# Designing an antibody Fv against a DUF5678 protein

The target was a bacterial DUF5678 domain-containing protein. Its binding site was largely helical, with a short strand and nearby loops, and mixed charged with hydrophobic side chains.

Target sequence: MTDKKRFLEKNSILIKEFDRYVLEHPAFANKIPDNALVVMHLEGDDEFNNWAKETAQSVAEKDNPIVYVTITELKPVRSRIEKLKLELAA

Starting Fv: VH: QVQLVQSGAEVKKPGASVKVSCKASGYNIKKYIMNWMRQAPGQGLEWMGWISAFLDYATYADKFQGRVTFTLDTSISTAYMELSRLRSDDTAVYYCARSDSSRSILQSYPGIWGQGTLVTVSS VL: DVVMTQSPLSLPVTLGQPASISCRSSQSLGESGVNSYLHWYLQKPGQSPQLLIYLASNRASGVPDRFSGSGSGTDFTLKISRVEAEDVGVYYCMQTYGLPHTFGQGTKLEIK

The predicted pose of the binder on its target:
């Protein structure tokens, strides 16, 4: 997997987690300027963070403030199974 | 004023290649994702993929992987889509569309569309 | 791939009456709320598609306020409060939640 593909996939995961967070914290969204370019960072991943920063800087316009959202901790992944059935085949 | 102007209609034989151009004006094509879609006669829309200069990356829907190539010439603000080994079922109108975004490159969606380019593949 | 299913596929409507178009996805397009990755387009006869609604409920610039979008998760609706002659065409929903991006089959709106 190329570094660019890996970074794009990580960014997609993090922005979707951020979308979920904002739904639960609507007052937080009010702190983000309407024309802001939101850049996801994950604490401890310098390679990804540098890529995300450089990408945003290459596309930002004069009137696009860059807002960094640094995730310092992610909750562990848990099963999403709501219901299941077990069937033994002899 | 953002505008995408595509190259004219093409008639091709099976097995040939076609290269459709999409000239952008009113914005910097280095700063936006460019999508490509197609629409067979009487059918719905189909997403083919996108290309980005700022990501230095292109992605293609699996069914086109290996036959389609997207390129950009940023010096003349033009995107290209080349489709090879044409078949009769590649007959369609091909569209470029610039992504708009809300807050992030991943909250992007096709915004302004070109006028379309009819590619007819017949023997 | 995320499958987008529109209903109805053909929608004859009387001028001035409301119209409603449904779009259902095979997977959630985002959590409940404002950031569902679902968009609506209108393709008028002989024209390229144009963006109407982005992120489920936001009207694109220049789109009349008689158009509104709603929904979240897997179920989305486009409503036209009073259909006008210029609204004739094919309406498509599109998801950008996952790759490949996919469109619904289209809903052809016609005036009776």
């Amino acid at each position: 997997m190329t570094d660019k593909k890996r970074f794009l996939e990580k960014n997609s995961i993090l922005i979707k987690e951020f979308d979920r967070y904002v739904l639960e914290h609507p007052a937080f969204a009010n702190k983000i300027p309407d024309n802001a370019l939101v850049v996801m960072h994950l604490e401890g991943d310098d390679e990804f963070n540098n890529w995300a920063k450089e990408t945003a800087q290459s596309v930002a316009e004069k009137d696009n403030p860059i807002v960094y959202v640094t995730i310092t901790e992610l909750k562990p992944v848990r099963s999403r199974i709501e219901k299941l059935k077990l069937e033994l085949a002899a | 004023q953002v505008q995408l102007v595509q190259s004219g209609a093409e008639v091709k034989k099976p097995g040939a290649s076609v290269k459709v151009s999409c000239k952008a004006s009113g914005y910097n094509i280095k700063k936006y994702i460019m999508n490509w879609m197609r629409q067979a006669p009487g059918q719905g829309l189909e997403w083919m993929g996108w290309i980005s200069a700022f990501l230095d990356y292109a992605t293609y829907a699996d069914k086109f992987q290996g036959r389609v190539t997207f390129t950009l010439d940023t010096s003349i603000s033009t995107a290209y889509m080349e489709l090879s080994r044409l078949r009769s079922d590649d007959t369609a109108v091909y569209y470029c569309a610039r992504s708009d975004s809300s807050r992030s490159i991943l909250q992007s969606y096709p915004g302004i569309w070109g006028q379309g380019t009819l590619v007819t593949v017949s023997s | 791939d995320v499958v987008m299913t529109q209903s109805p596929l053909s929608l004859p409507v009387t001028l001035g009456q409301p119209a409603s178009i449904s779009c259902r996805s095979s997977q959630s397009l985002g959590e409940s709320g404002v950031n569902s990755y679902l968009h609506w387009y209108l393709q008028k006869p002989g024209q390229s598609p144009q963006l109407l609604i982005y992120l489920a409920s936001n009207r694109a610039s220049g789109v009349p306020d008689r158009f509104s979008g709603s929904g979240s998760g897997t179920d989305f609706t486009l409503k036209i409060s009073r259909v006008e002659a210029e609204d004739v065409g094919v309406y498509y929903c599109m998801q950008t939640y996952g790759l490949p991006h996919t469109f619904g089959q289209g809903t052809k709106l016609e005036i009776k």

Every structure and binding outcome here was predicted by computation rather than measured. HC and LC mark the binder's heavy and light chains, each numbered sequentially. Each candidate was made from the template, the best design up to that point.

## Serine in place of LC Asn35, arginine in place of LC Tyr97

LC Asn35 lay against target Asp19, while LC Tyr97 held target Lys16 through packing and a backbone hydrogen bond. Relative to the template, the pair was predicted to disfavor complex formation. No reliable pose emerged, but arginine beside a lysine may have brought repulsion.

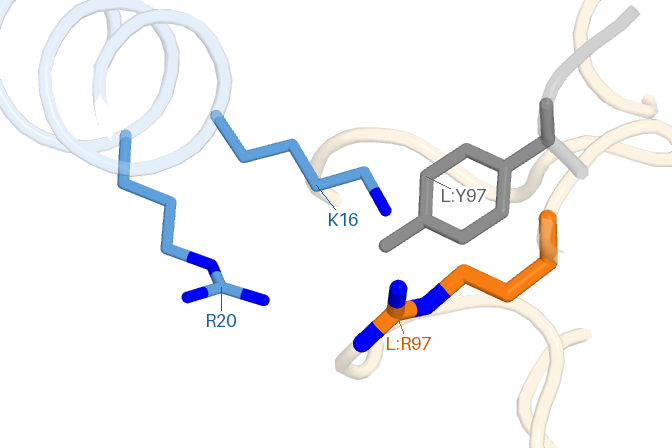
Arginine (orange) in place of LC Tyr97 (gray), with target Lys16 and Arg20 (blue). Dashes in these pictures mark polar contacts in a single prediction; the text counts only contacts that most of the models share.

## Glycine in place of HC Ser104, alanine in place of LC Glu31

HC Ser104 touched target Ile15, and LC Glu31 met target Leu23 and formed a salt bridge with Arg20. If these substitutions were made, predicted binding would probably be compromised. The pose was uncertain, leaving a looser loop or the missing charge as possible causes.

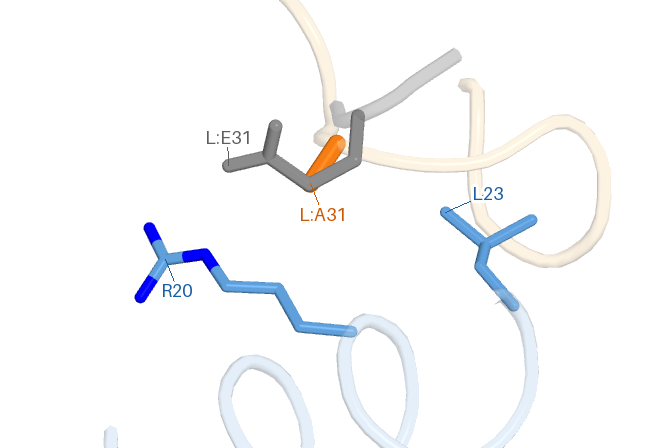
Alanine in place of LC Glu31, overlaid on the template's pose, with target Arg20 and Leu23.

## Isoleucine in place of HC Lys30, leucine in place of HC Arg103

HC Lys30 grazed target Val59, while HC Arg103 lay on target Val38, their backbones hydrogen-bonded. The binder bearing both substitutions underperformed the template in prediction and could not be placed reliably. Leucine can make the same backbone bond, so a lost side chain may have mattered.

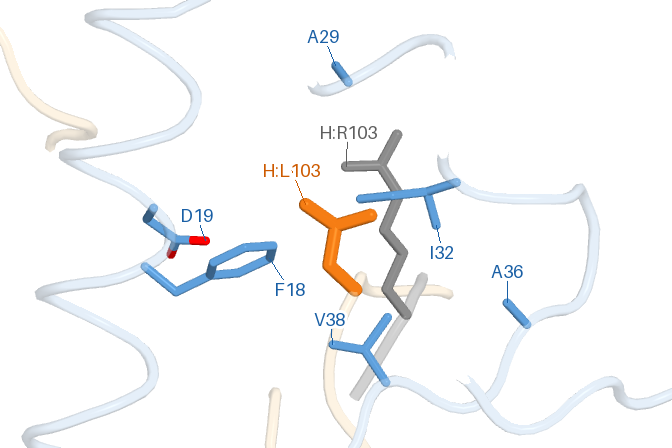
Leucine in place of HC Arg103, with target residues including Ile32 and Val38.

## Phenylalanine in place of HC Leu55, arginine in place of HC Tyr57

HC Leu55 contacted target Leu8 and Trp51, and HC Tyr57 covered target Lys5 and Leu8. With this pair, the modelled binder likely ranked below the template. Its placement was unresolved, though phenylalanine may have crowded the patch, or arginine repelled the nearby lysines.

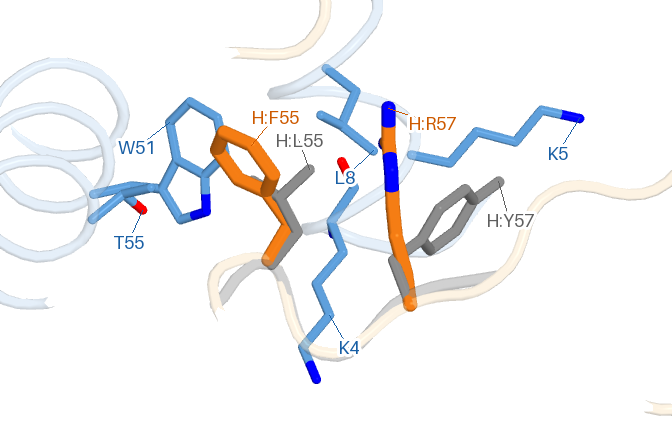
Phenylalanine and arginine in place of HC Leu55 and Tyr57, overlaid on the template's pose, with target Lys5, Leu8 and Trp51.

## Proline in place of HC Tyr57, valine in place of LC Tyr97

The HC tyrosine rested on target Lys5 and Leu8, the LC tyrosine on target Lys16. The substitutions seemed to disfavor the computed complex, and no dependable pose was found. Broad rings may cover the hydrocarbon stems of lysines better than these smaller residues.

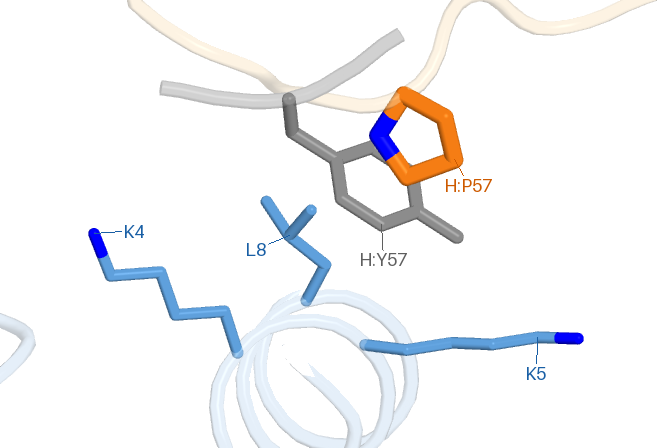
Proline in place of HC Tyr57, with target Lys4, Lys5 and Leu8.

## Isoleucine in place of HC Asp56

HC Asp56 engaged target Lys4 through a salt bridge, packing and a backbone hydrogen bond. With isoleucine there, binding was expected to suffer. The new contacts were uncertain, but this lone substitution suggested that the charge pair mattered.

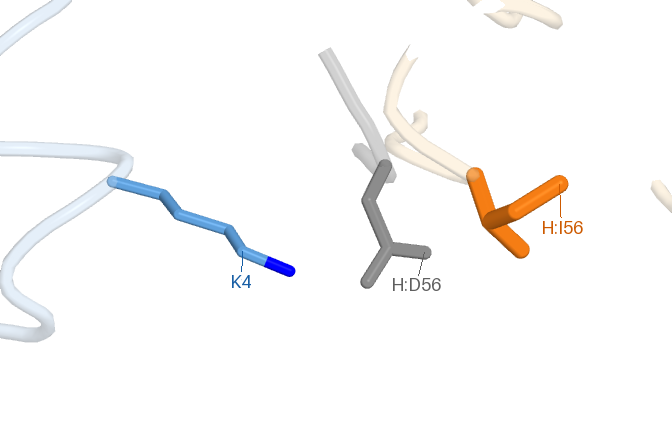
Isoleucine in place of HC Asp56, overlaid on the template's pose, with target Lys4.

## Asparagine in place of HC Ile105, leucine in place of LC Val34

HC Ile105 brushed target Asn11, and LC Val34 had no consistent partner. This candidate underperformed the template in prediction and lacked a settled pose. The sparse original contacts did not explain why.

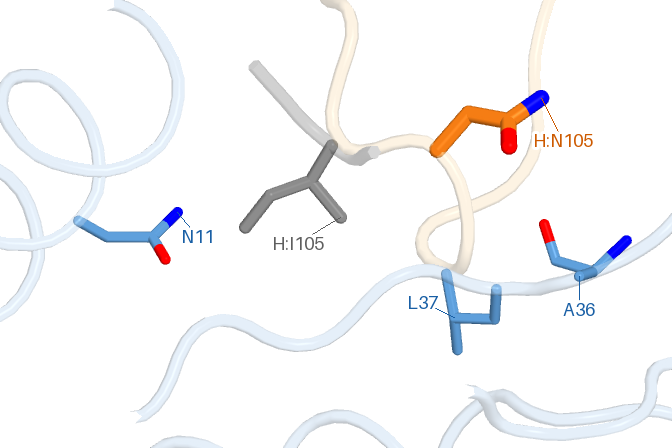
Asparagine in place of HC Ile105, overlaid on the template's pose, with target Asn11, Ala36 and Leu37.

## Alanine in place of HC Ser52, asparagine in place of HC Ser104

HC Ser52 made no lasting target contact, while HC Ser104, in CDR-H3, touched target Ile15. With both substitutions, the modelled binder likely ranked above the template, and it became the new one.

HC Asn104 kept the Ile15 contact and hydrogen-bonded to target Asn11 and the Val38 backbone. HC Leu106 gained target Trp51, although some packing elsewhere was lost. The longer amide plausibly helped, since HC Ala52 still had no partner, but neither change was tested alone.

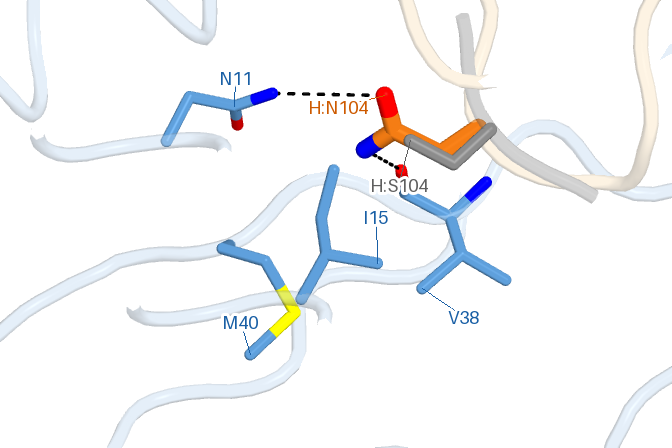
Asparagine in place of HC Ser104, with target Asn11, Ile15 and Val38.

## Glycine in place of HC Asn104

HC Asn104 linked target Asn11, Ile15 and Val38. Relative to the template, glycine was predicted to disfavor complex formation. It only skimmed target Ile15, Leu37 and Val38, while HC Ile105 lost target Val59 and HC Leu106 lost target Trp51. The side chain had probably both gripped the target and steadied the loop.

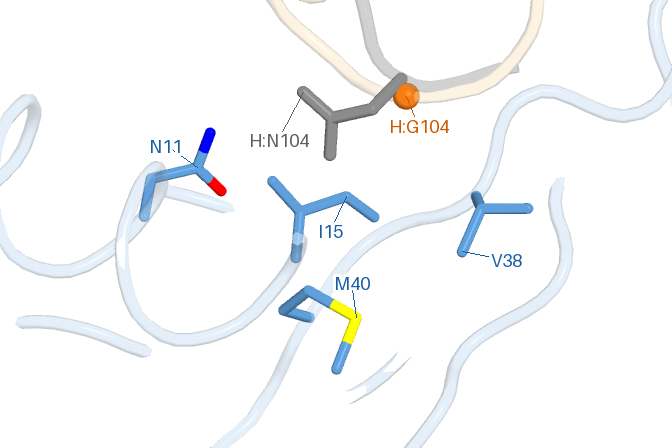
Glycine in place of HC Asn104, with target Asn11, Ile15 and Val38.

## Glutamate in place of HC Lys31, glycine in place of LC Ser32

HC Lys31 touched target Val59, bonded to the Ala60 backbone and paired with Glu61. LC Ser32 grazed target Leu23. If both were replaced, predicted binding would probably be severely compromised. No trustworthy pose resulted, and repulsion between the new glutamate and target Glu61 was a plausible cause.

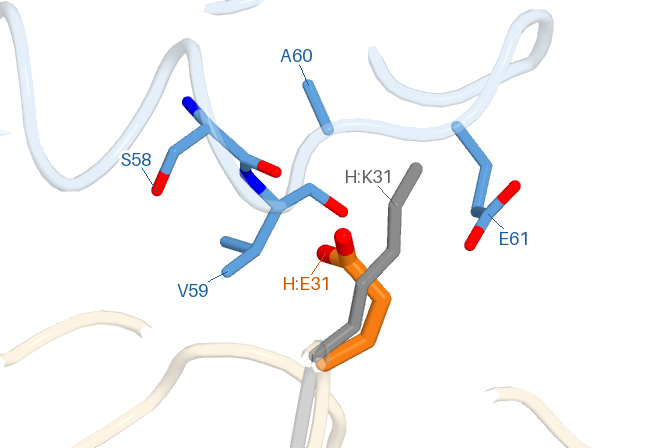
Glutamate in place of HC Lys31, overlaid on the template's pose, with target Val59, Ala60 and Glu61.

## Threonine in place of HC Phe54, isoleucine in place of LC Val34

HC Phe54 covered target Thr55 and Val59, and LC Val34 now rested on target Leu23. The binder bearing this pair fell far short of the template in prediction, with its position unresolved. Threonine was perhaps too small to replace the ring, although the LC change may have contributed.

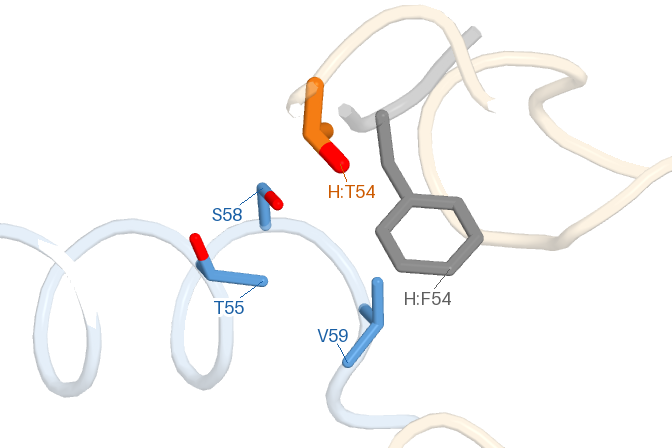
Threonine in place of HC Phe54, with target Thr55, Ser58 and Val59.

## Glycine in place of HC Leu106, leucine in place of LC Val34

HC Leu106 nestled against target Leu8, Asn11 and Trp51, and LC Val34 against target Leu23. With these substitutions, the modelled binder likely ranked far below the template and had no clear pose. Glycine may have left a hydrophobic gap, but the LC leucine was never tested separately.

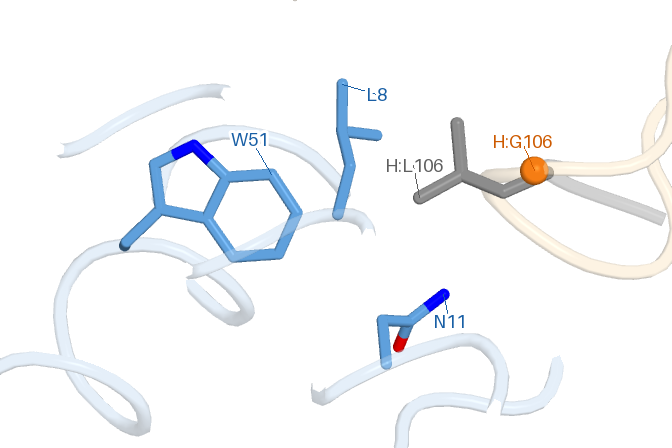
Glycine in place of HC Leu106, with target Leu8, Asn11 and Trp51.

## Isoleucine in place of HC Lys31, tryptophan in place of HC Arg103

HC Lys31 engaged target Val59 through Glu61, while HC Arg103 contacted target Ile32 and Val38. The pair seemed to strongly disfavor the computed complex, whose geometry remained uncertain. Rigid hydrophobic groups may have fitted poorly where flexible, positive side chains had been.

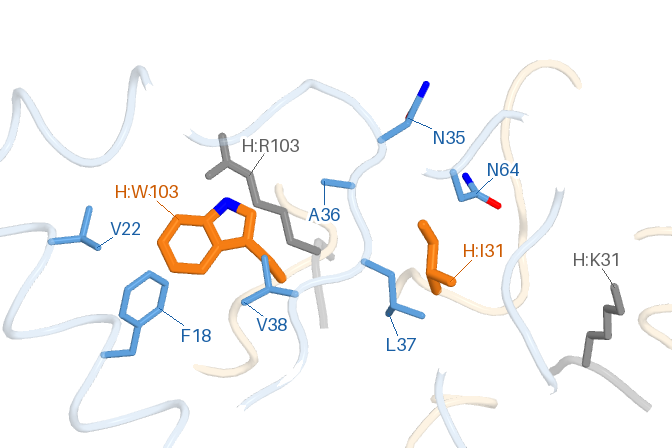
Tryptophan and isoleucine in place of HC Arg103 and Lys31, with target residues including Phe18, Leu37 and Val38.

## Phenylalanine in place of both HC Asn104 and HC Ile105

HC Asn104 bridged target Asn11, Ile15 and Val38, and HC Ile105 touched target Val59. With two phenylalanines, binding was expected to improve, and this candidate became the template.

HC Phe104 packed against target Ile15, Phe18 and Val38. HC Phe105 reached target Leu37, Val39, Trp51, Thr55 and Ala56, and its backbone hydrogen-bonded to Asn11 and Val38. The rings probably filled hydrophobic space between the helices and strand, outweighing losses that included the salt bridge from HC Lys31 to target Glu61.

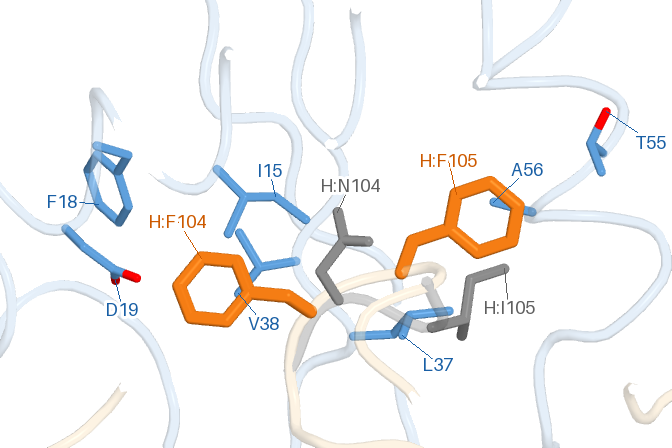
Phenylalanines in place of HC Asn104 and Ile105, with target residues including Ile15, Phe18, Leu37 and Ala56.

## Serine in place of HC Phe104, tyrosine in place of HC Phe105

The two rings spanned the target's hydrophobic surface from Ile15 to Ala56. The binder bearing their replacements underperformed the template in prediction. HC Ser104 held no steady contact, and HC Tyr105 touched target Leu37, Ala56 and Val59 without the backbone bonds. Lost packing or a poorly accommodated hydroxyl may have outweighed the restored HC Lys31 salt bridge.

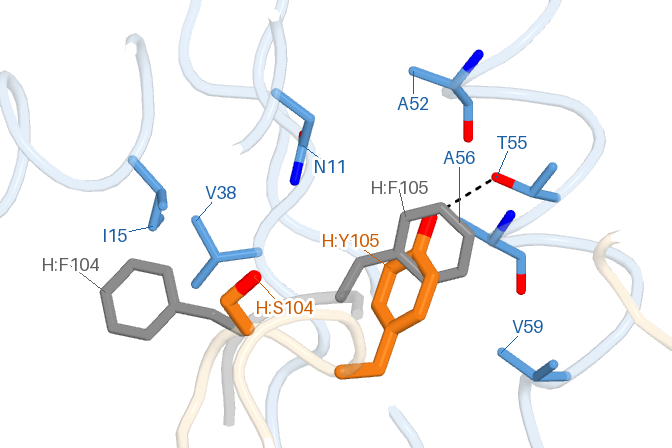
Serine and tyrosine in place of HC Phe104 and Phe105, with target residues including Ile15, Val38, Ala56 and Val59.

## Tryptophan in place of LC Tyr37

LC Tyr37, in CDR-L1, leaned on target Lys16. With tryptophan, the modelled binder likely ranked above the template, and the substitution was kept. The larger ring retained target Lys16 and added Ile15. That wider nonpolar coverage apparently outweighed lost hydrogen bonds to target Lys4 and Asp19.

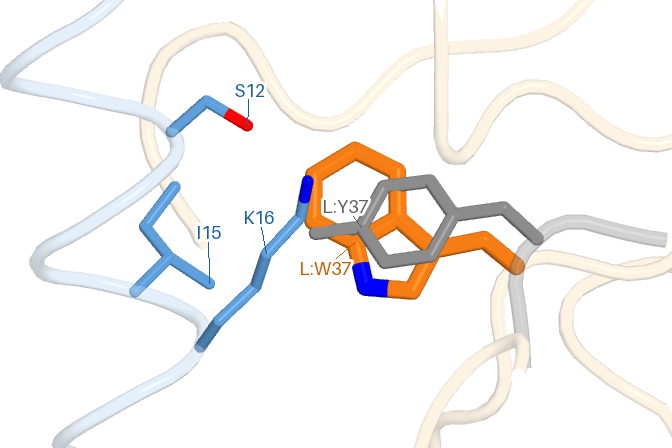
Tryptophan in place of LC Tyr37, with target Ser12, Ile15 and Lys16.

## Arginine in place of HC Ser101, glycine in place of HC Ser102

HC Ser101 had no regular partner, and HC Ser102 brushed target Leu37. Relative to the template, the pair was predicted to favor complex formation and was retained. HC Arg101 lay against target Val59 and hydrogen-bonded to its backbone, while HC Gly102 still only grazed target Leu37. Arginine's reach probably helped, though glycine may also have eased the loop's turn.

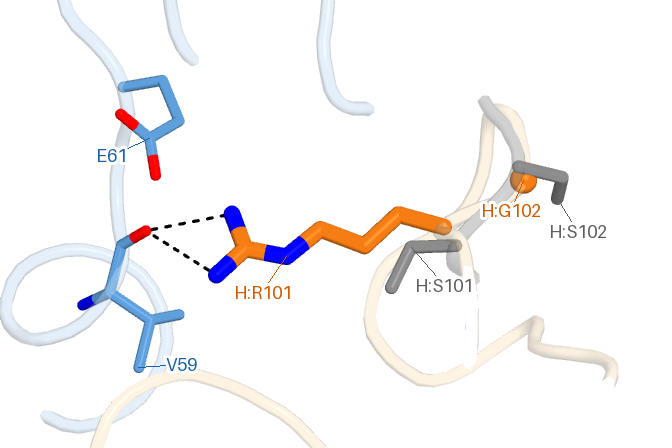
Arginine and glycine in place of HC Ser101 and Ser102, with target Val59 and Glu61.

## The final design and what the predictions favored

The best design carried HC Ala52, Arg101, Gly102, Phe104 and Phe105, plus LC Trp37. It was predicted to bind far better than the starting Fv, with a confidently modelled interface.

Final Fv: VH: QVQLVQSGAEVKKPGASVKVSCKASGYNIKKYIMNWMRQAPGQGLEWMGWIAAFLDYATYADKFQGRVTFTLDTSISTAYMELSRLRSDDTAVYYCARSDRGRFFLQSYPGIWGQGTLVTVSS VL: DVVMTQSPLSLPVTLGQPASISCRSSQSLGESGVNSWLHWYLQKPGQSPQLLIYLASNRASGVPDRFSGSGSGTDFTLKISRVEAEDVGVYYCMQTYGLPHTFGQGTKLEIK

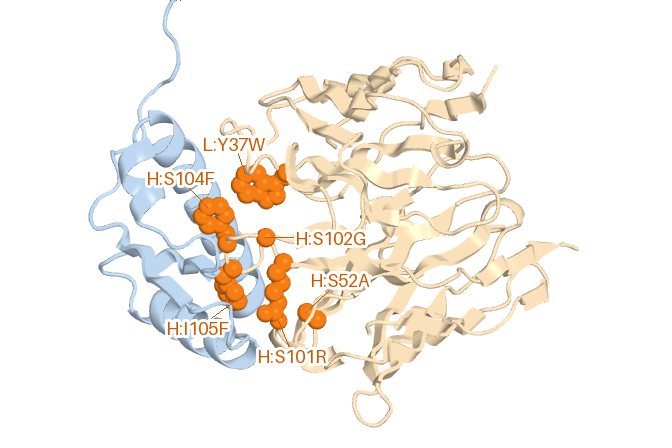
The final complex, with the target pale blue, the binder pale orange and side chains changed from the start as orange spheres.

The predictions favored a hydrophobic CDR-H3 core: phenylalanine at HC 104 against target Ile15, Phe18 and Val38, another at HC 105 against target Val39, Trp51, Thr55 and Ala56, and leucine at HC 106 on target Trp51. Backbone hydrogen bonds tied this loop to target Asn11 and Val38, and arginines at HC 101 and 103 reached the target backbone.

Around that core, they favored tryptophan at LC 37 over target Ile15 and Lys16, and aspartate at HC 56 beside target Lys4. Paired substitutions gave less direct support for keeping aromatic rings at HC 54, HC 57 and LC 97, leucine at HC 55 and lysine at HC 31. The changes to avoid were shrinking the core side chains, removing the acid at HC 56 and, probably, placing like charges opposite the target's lysines or Glu61.